# Designing a minibinder against a HigB family toxin: substitutions at a strand-and-helix interface

The target is a HigB family toxin from a type II toxin-antitoxin system of a Euryarchaeota archaeon. The chain shown may be one domain of a longer protein.

Target sequence: MPFRPTRIVIHPDVDATYRELERQADAKRQPAVAIWKGFQTALKRIKRDGQWGEAIPRIPKTFRSRYGVMNLYCVDLASFHRCFYTIRCREVIFLDLVDHAEYDRLFGRKKR

The site mixes two kinds of surface. Val9, Ile10, Pro12, Ile93 and Leu95 offer hydrophobic surface, with Tyr67 adding an aromatic ring. Around them lie charged groups: Arg4, Arg7, Arg19, Arg48 and Arg88 are basic, while Asp15 and Glu91 are acidic. A binder has to satisfy both.

The binder is an 83-residue minibinder that meets this site with a strand (residues 35 to 40), the loop after it, and a helix that begins near residue 66.

Starting design: QATLTARRSDGGRAVLTADVDPTDDGTLIVRFPNFVLRILPAEDEPPLPLGESGSLSVDVPADASFPDFARRASEAARELRRQ

Structure prediction before any mutation:
Amino acid sequence: MPFRPTRIVIHPDVDATYRELERQADAKRQPAVAIWKGFQTALKRIKRDGQWGEAIPRIPKTFRSRYGVMNLYCVDLASFHRCFYTIRCREVIFLDLVDHAEYDRLFGRKKR
Amino acid sequence: QATLTARRSDGGRAVLTADVDPTDDGTLIVRFPNFVLRILPAEDEPPLPLGESGSLSVDVPADASFPDFARRASEAARELRRQ
């Protein structure tokens, strides 16, 4: 059975990025149109199933240290942008919205 | 507006006060002095009444994680409905 969250809370940094994306999308600027729509789609799906995102079995040290989370989920938006959230006490809490470079730093492999 | 409570060097508590504004889709805009927190209702949660602006305070340990802070803010927002 899908898990329906009782609330969705958005970290202020995610909200700030979302509002900037909304402003750019209103001005018809790509890739913000695609990313903003991707975020709206993700919100709709997560409201119906809080575990809709990809579960991250090995939580990066950054998320453990900064947020103290016991679980982490990732949802793709568009144009190589992703959003991370955690589930706590039946609430979904969005923590970070990252671009491709930030994602690689969190999960990327360092060769050499 | 709001009053910011300074964190003590001894690791005491932080008290943050915010203005709360409901929106047409049931989202709460929680305006702290230096940031905005958005609380979206779940699909099956009834929205707060439009036009019922209010305020809330969150009292947390100075070292509280964001998820802990978010839960307390969410609980405080629910108390606004019970008035």

Nothing here was measured in a lab: the structures are computed, and each effect is called from how a structure prediction model scores the interface. Each mutant is compared with the baseline, the best design so far.

## Asparagine at 65, leucine at 67, lysine at 71

What happens with asparagine in place of Ser65, leucine in place of Pro67 and lysine in place of Arg71, all where the binder's helix begins?

The mutant is predicted to bind worse, so the baseline stands. Two of the new side chains gain contacts: Asn65 hydrogen-bonds to the backbone of the target's Tyr67, and Leu67 reaches Val69, Arg88 and Ile93 as well as the Tyr67 that Pro67 already touched. Lys71, however, loses Arg71's contact with Cys89 and finds no steady replacement. That loss may outweigh the gains, but the three changes cannot be separated.

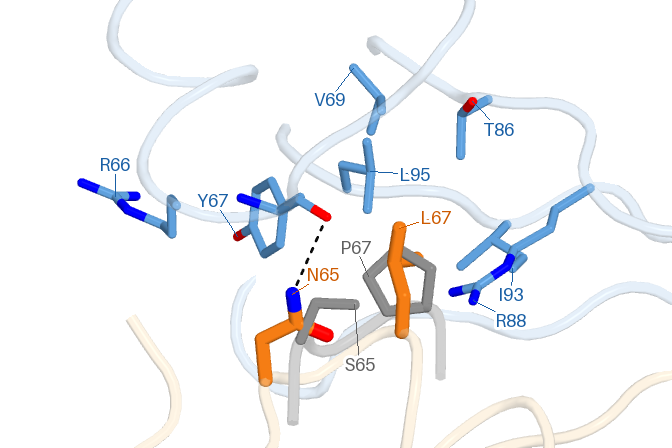
Leucine in place of Pro67 and asparagine in place of Ser65, near target residues Tyr67, Arg88 and Ile93; the old side chains are gray, the new ones orange and the target's residues blue. Each close-up shows one of several predicted models, with close polar atoms joined by dashes; a bond that most other predictions lack is treated as absent in the text.

## Leucine at 36, isoleucine at 45

Val36, on the binder's strand, only grazes Pro12 and Asp15. Glu45, in the loop beyond, pairs its negative charge with Arg7. What do leucine in place of Val36 and isoleucine in place of Glu45 do?

Predicted affinity falls, and the baseline is kept. Leu36 grazes the same two residues as before. Ile45 still rests against Arg7 but cannot form the salt bridge, a likely reason for the decline. Contacts from Leu37 and Ala70 to Val9 also disappear.

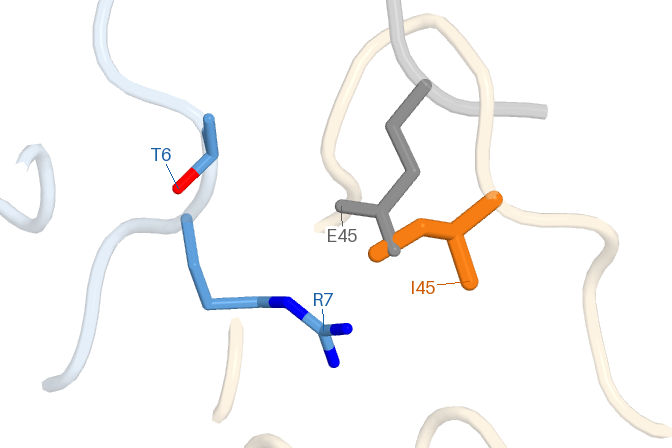
Isoleucine in place of Glu45, near target residues Thr6 and Arg7.

## Threonine at 9

Ser9 sits in a binder loop with no steady contact to the target. Does threonine in its place matter?

Hardly: the prediction comes out about level, and the baseline is unchanged. Thr9 touches nothing on the target either. A few contacts shift elsewhere, with Pro67 gaining Thr86 and Leu37 losing Pro12, but they bring no clear net effect.

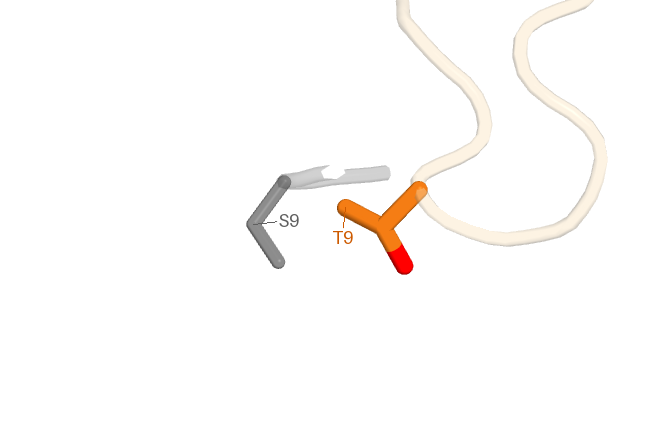
Threonine in place of Ser9, with the old binder laid onto the new pose; no target residue is close enough to be drawn.

## Aspartate at 35, tyrosine at 39, glutamate at 40

Three strand residues change together: aspartate in place of Phe35, which lies against Pro12; tyrosine in place of Ile39, which covers Arg7 and Val9; and glutamate in place of Leu40, which meets Ile10 and Leu43. Can the strand take it?

The mutant is predicted to destabilize the complex severely, and the baseline stays. The model no longer places the binder with any confidence, so the new contacts cannot be read. Putting acidic groups where hydrophobic side chains met Pro12, Ile10 and Leu43 is a probable cause, though the share of each substitution is unknown.

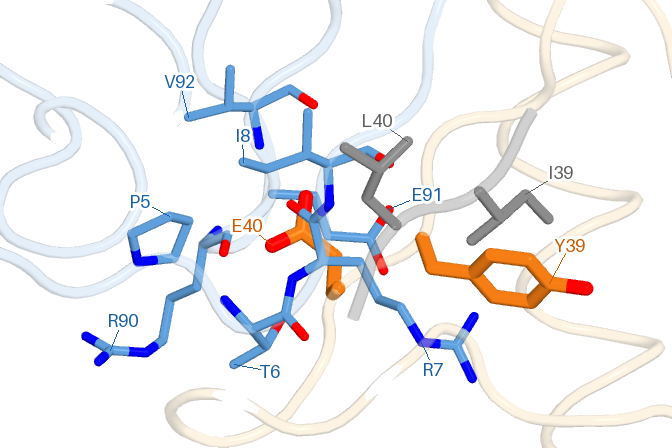
Glutamate in place of Leu40 and tyrosine in place of Ile39, with the mutant laid onto the earlier design's pose, near target residues Arg7 and Ile8.

## Valine at 71

Arg71, on the binder's helix, lies against Cys89. What if valine takes its place, alone?

This mutant comes out ahead in the prediction and becomes the new baseline, carrying Val71 forward. Val71 keeps the contact with Cys89 and adds one with Arg88, and nearby Pro67 gains Thr86 and Arg88. Removing a positive charge from the neighborhood of Arg88 probably helps. As the only change, this substitution earns the credit itself.

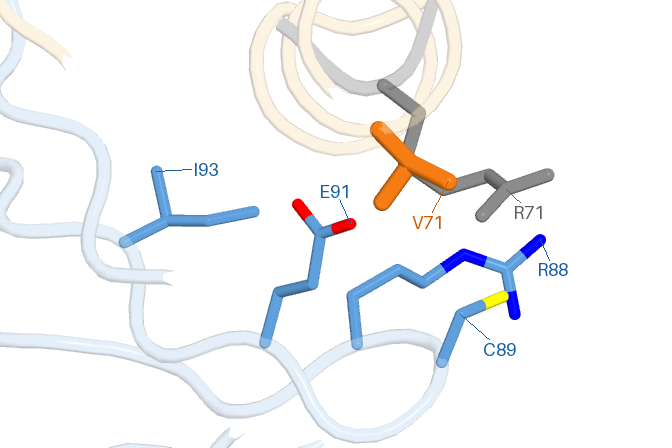
Valine in place of Arg71, near target residues Arg88 and Cys89.

## Glycine at 18, isoleucine at 40

Now glycine in place of Ala18, on a strand away from the target, is paired with isoleucine in place of Leu40, on the interface strand. How does the pair fare?

It is predicted to bind better, so both substitutions join the baseline. Gly18, like Ala18, has no steady target contact. Ile40 keeps the backbone pairing with Ile8 and the contacts with Ile10 and Leu43, and its side chain now touches Ile8 too. Ala42 also gains a backbone hydrogen bond with Thr6. The closer hydrophobic fit at position 40 may explain the gain, but glycine's part was not tested separately.

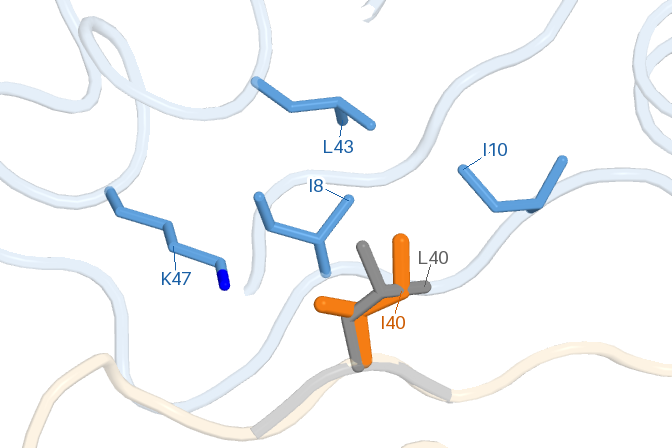
Isoleucine in place of Leu40, near target residues Ile8, Ile10 and Leu43.

## Tyrosine at 67, phenylalanine at 74, lysine at 78

Along the helix, tyrosine stands in place of Pro67, phenylalanine in place of Ser74 and lysine in place of Arg78. Do larger aromatic groups pay off?

The mutant comes out behind in the prediction, leaving the baseline as it was. Tyr67 of the binder hydrogen-bonds to the backbone of the target's Tyr67 and touches Ile93, but loses Thr86. Ser74 had hydrogen-bonded to Arg7 and Glu91; Phe74 only leans on Arg7. Lys78 makes no steady contact, where Arg78 sat close to the like-charged Arg7. Losing the polar link at 74 is a plausible cause, not an isolated one.

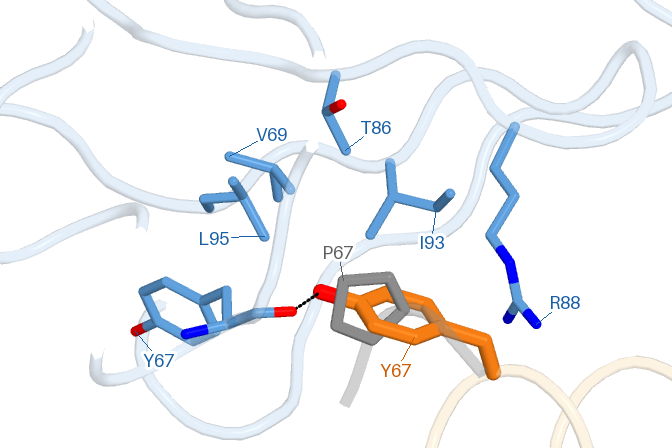
Tyrosine in place of the binder's Pro67, near target residues Tyr67, Arg88 and Ile93.

## Tyrosine at 37, glutamine at 45, isoleucine at 66

What follows from tyrosine in place of Leu37 on the strand, glutamine in place of Glu45 in the loop, and isoleucine in place of Phe66 at the start of the helix?

Predicted affinity falls sharply, and the baseline holds. Tyr37 actually extends its reach, from Val9 to His11 and Pro12. Gln45 swaps the salt bridge with Arg7 for a hydrogen bond to the backbone of Thr6. Ile66 gives up Pro12 and Ile93, perhaps because it is smaller and lacks the aromatic ring. Which loss dominates is not resolved.

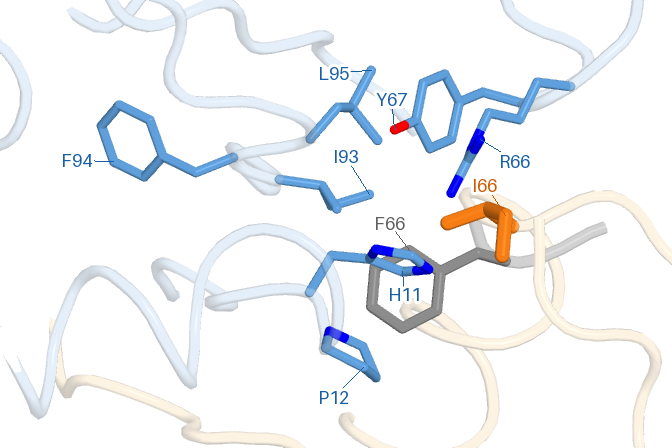
Isoleucine in place of Phe66, near target residues His11, Pro12, Tyr67 and Ile93.

## Tyrosine at 66, leucine at 71

Suppose the ring at 66 stays but gains a hydroxyl, with tyrosine in place of Phe66, while leucine comes in place of Val71. Better or worse?

It is predicted to bind worse, and the baseline remains. The contacts don't show why. Tyr66 keeps all of Phe66's partners, adds Leu95 and hydrogen-bonds to the backbone of His11. Leu71 keeps Arg88 and Cys89 and adds Glu91 and Ile93. The only recorded loss is Ser74's packing against Glu91.

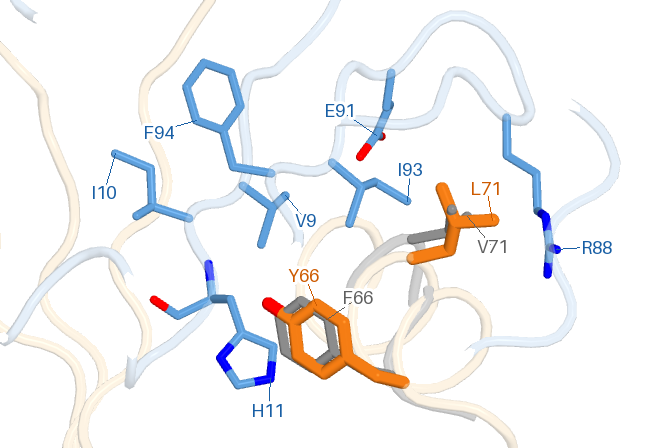
Tyrosine in place of Phe66 and leucine in place of Val71, near target residues His11, Arg88 and Ile93.

## Valine at 40, aspartate at 67, leucine at 70

Valine in place of Ile40 trims the strand, aspartate in place of Pro67 adds a charge to the helix, and leucine in place of Ala70 enlarges a small residue against Val9 and Ile93. Does the interface survive?

The mutant is predicted to destabilize the complex strongly, so the baseline is retained. The binder's placement is no longer reliable, which leaves no new contacts to interpret. In the baseline all three positions touch the target, and nothing shows which substitution does the damage.

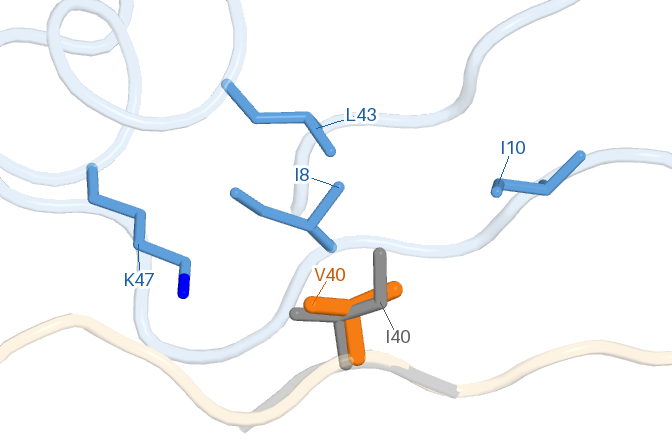
Valine in place of Ile40, near target residues Ile8, Ile10 and Leu43.

## Tryptophan at 43 and 65

Glu43 forms a salt bridge with Arg48, and Ser65 hydrogen-bonds to the backbone of Tyr67. What if tryptophan stands in place of both loop residues?

The prediction barely moves, and the baseline is kept. Trp43 trades its salt bridge for contact with Arg4 and a hydrogen bond to the backbone of Pro5. Trp65 spreads over the target's Ser65, Arg66, Tyr67 and Gly68, while Phe66 loses Tyr67 and Pro67 loses Arg88. New contacts and lost ones seem to offset each other.

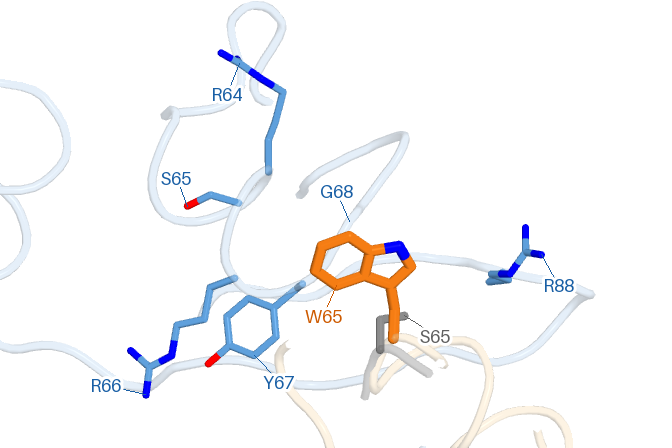
Tryptophan in place of the binder's Ser65, near target residues Arg66, Tyr67 and Gly68.

## Aspartate at 3, serine at 43, alanine at 66

This mutant has aspartate in place of Thr3, serine in place of Glu43 and alanine in place of Phe66. How much does it cost?

A great deal: it lands far behind in the prediction, and the baseline stands. Position 3 has no steady contact before or after. Ser43 loses the salt bridge with Arg48 and only brushes Pro5 and Thr6. Ala66 holds on to His11 and Tyr67 but gives up Pro12 and Ile93. The shrunken hydrophobic side chain at 66 is a reasonable suspect, though not proven alone.

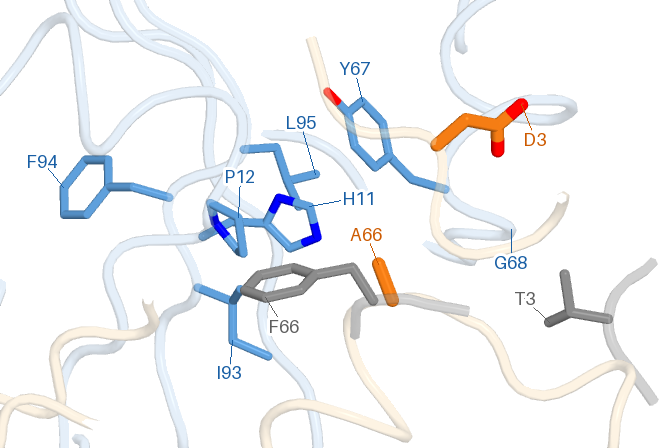
Alanine in place of Phe66 and aspartate in place of Thr3, near target residues His11, Pro12, Tyr67 and Ile93.

## Threonine at 36, glycine at 42, alanine at 72

Threonine in place of Val36, glycine in place of Ala42 and alanine in place of Arg72 are all modest changes. Do they add up to anything?

They do: the mutant is predicted to stabilize the complex, and all three substitutions enter the baseline. Their own contacts hardly change. Thr36 still grazes Pro12 and Asp15, Gly42 keeps its backbone bond with Thr6, and Ala72 touches nothing, as before. The gains lie nearby: Asp44 forms a salt bridge with Arg4, Leu37 meets Pro12 and Glu45 rests against Arg7. The added charge pairing may contribute, but no single substitution can be credited.

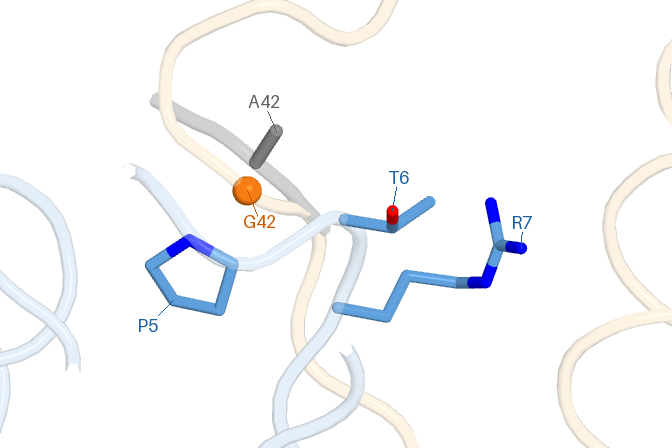
Glycine in place of Ala42, near target residues Pro5, Thr6 and Arg7.

## Glutamine at 75

On the helix, Glu75 sits close to Glu91, negative beside negative. Does glutamine in its place bring relief?

Not noticeably: predicted affinity stays about where it was, and so does the baseline. Gln75 removes the like charge but only brushes Glu91, so the original clash of charges was probably a minor cost.

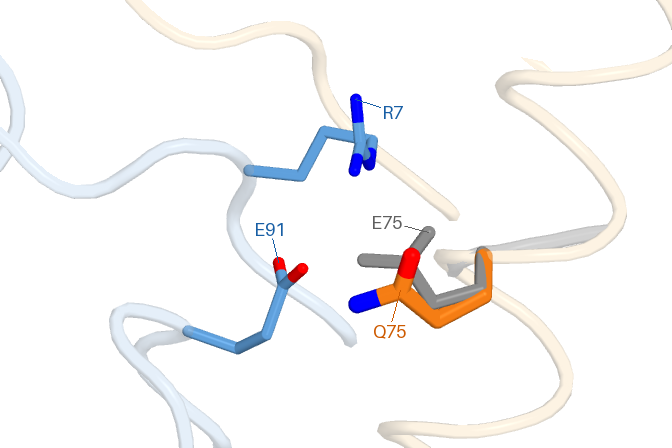
Glutamine in place of Glu75, near target residues Arg7 and Glu91.

## Leucine at 9

Position 9 again, this time with a larger hydrophobic group: leucine in place of Ser9. Any effect?

The result is about even, and the baseline does not change. Leu9 has no steady target contact, just like Ser9, which fits the flat response.

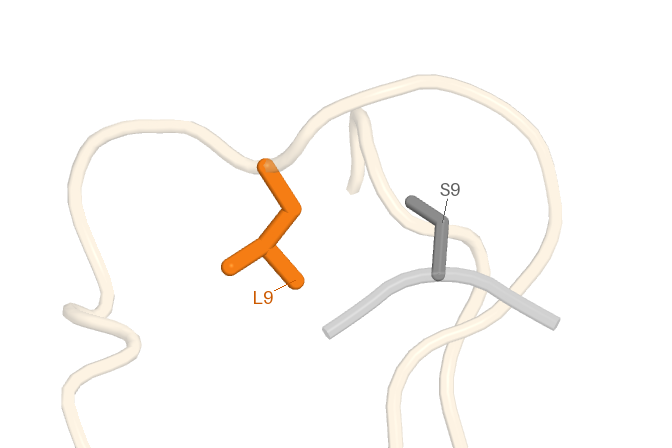
Leucine in place of Ser9, with the old binder laid onto the new pose; no target residue is close enough to be drawn.

## Phenylalanine at 37, aspartate at 78

Phenylalanine in place of Leu37 adds a ring on the strand, and aspartate in place of Arg78 puts a negative charge beside Arg7. Is that an improvement?

The mutant is predicted to bind worse, and the baseline is left alone. Phe37 keeps Val9 and Pro12, and Asp78 does form a salt bridge with Arg7. Yet Ile39 loses Val9 and Ser65 loses Tyr67. These small shifts don't clearly account for the result.

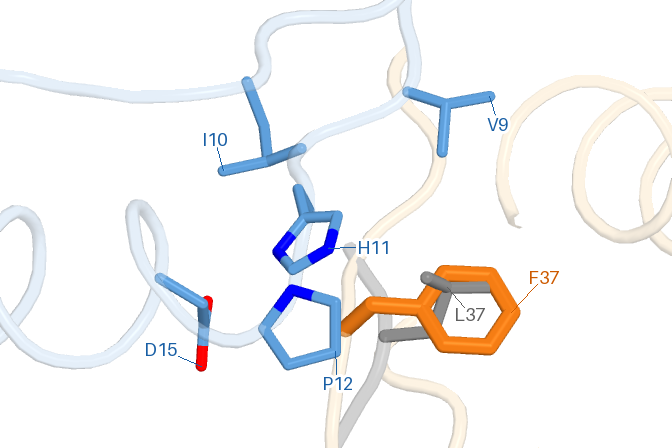
Phenylalanine in place of Leu37, near target residues Val9, His11 and Pro12.

## The best design

The best design overall is the baseline that carries Gly18, Thr36, Ile40, Gly42, Val71 and Ala72. It is predicted to bind far better than the starting design, and its modelled interface is confident.

Final design: QATLTARRSDGGRAVLTGDVDPTDDGTLIVRFPNFTLRIIPGEDEPPLPLGESGSLSVDVPADASFPDFAVAASEAARELRRQ

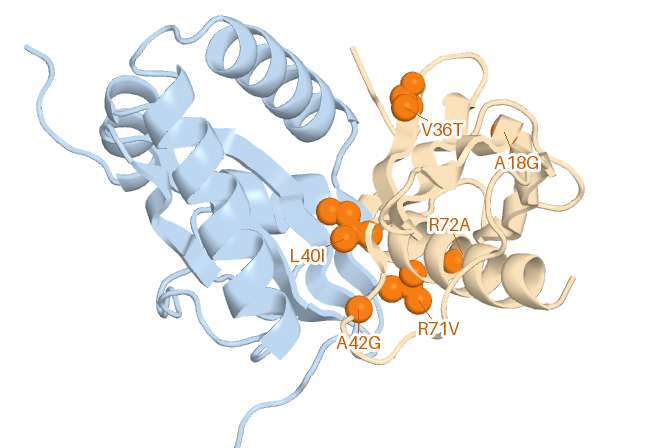
The whole final complex, with the target in pale blue, the binder in pale orange and the side chains that differ from the start as orange spheres.

## What this target wants from a binder

The predictions favor a hydrophobic strand. Phe35, Leu37, Ile39 and Ile40 cover Val9, Ile10 and Pro12, while the backbone of residues 38 and 40 pairs with Ile10 and Ile8. Isoleucine at 40 appears in a winning pair; acidic groups at 35 and 40 appear in a mutant that fails badly. Aromatic replacements at 37 came out behind both times, always in company.

At the start of the helix, phenylalanine at 66 is the safest choice. Isoleucine, tyrosine and alanine there all belonged to losing mutants, though never alone. Proline at 67 has a similar record against leucine, tyrosine and aspartate. Position 71 gives the clearest lesson: a small, uncharged valine beside Arg88 and Cys89 is predicted to beat arginine. Lysine and leucine there came out behind, but only in combinations.

Charge matters around the rim. The predictions favor keeping Glu45 opposite Arg7, Arg38 opposite Asp15 and Asp68 opposite Arg88, although only position 45 was varied, and never alone. Ser74, which links Arg7 and Glu91, also looks worth keeping. Position 43 seems more tolerant, since tryptophan there, along with a second tryptophan, cost nothing clear.

What to avoid, then, is acid in the hydrophobic strand, a shrunken side chain at 66, and the loss of Glu45's charge. Effort at position 9, out of reach of the target, is unlikely to pay. More contacts alone are no guarantee either: several mutants gained them and were still predicted to bind worse.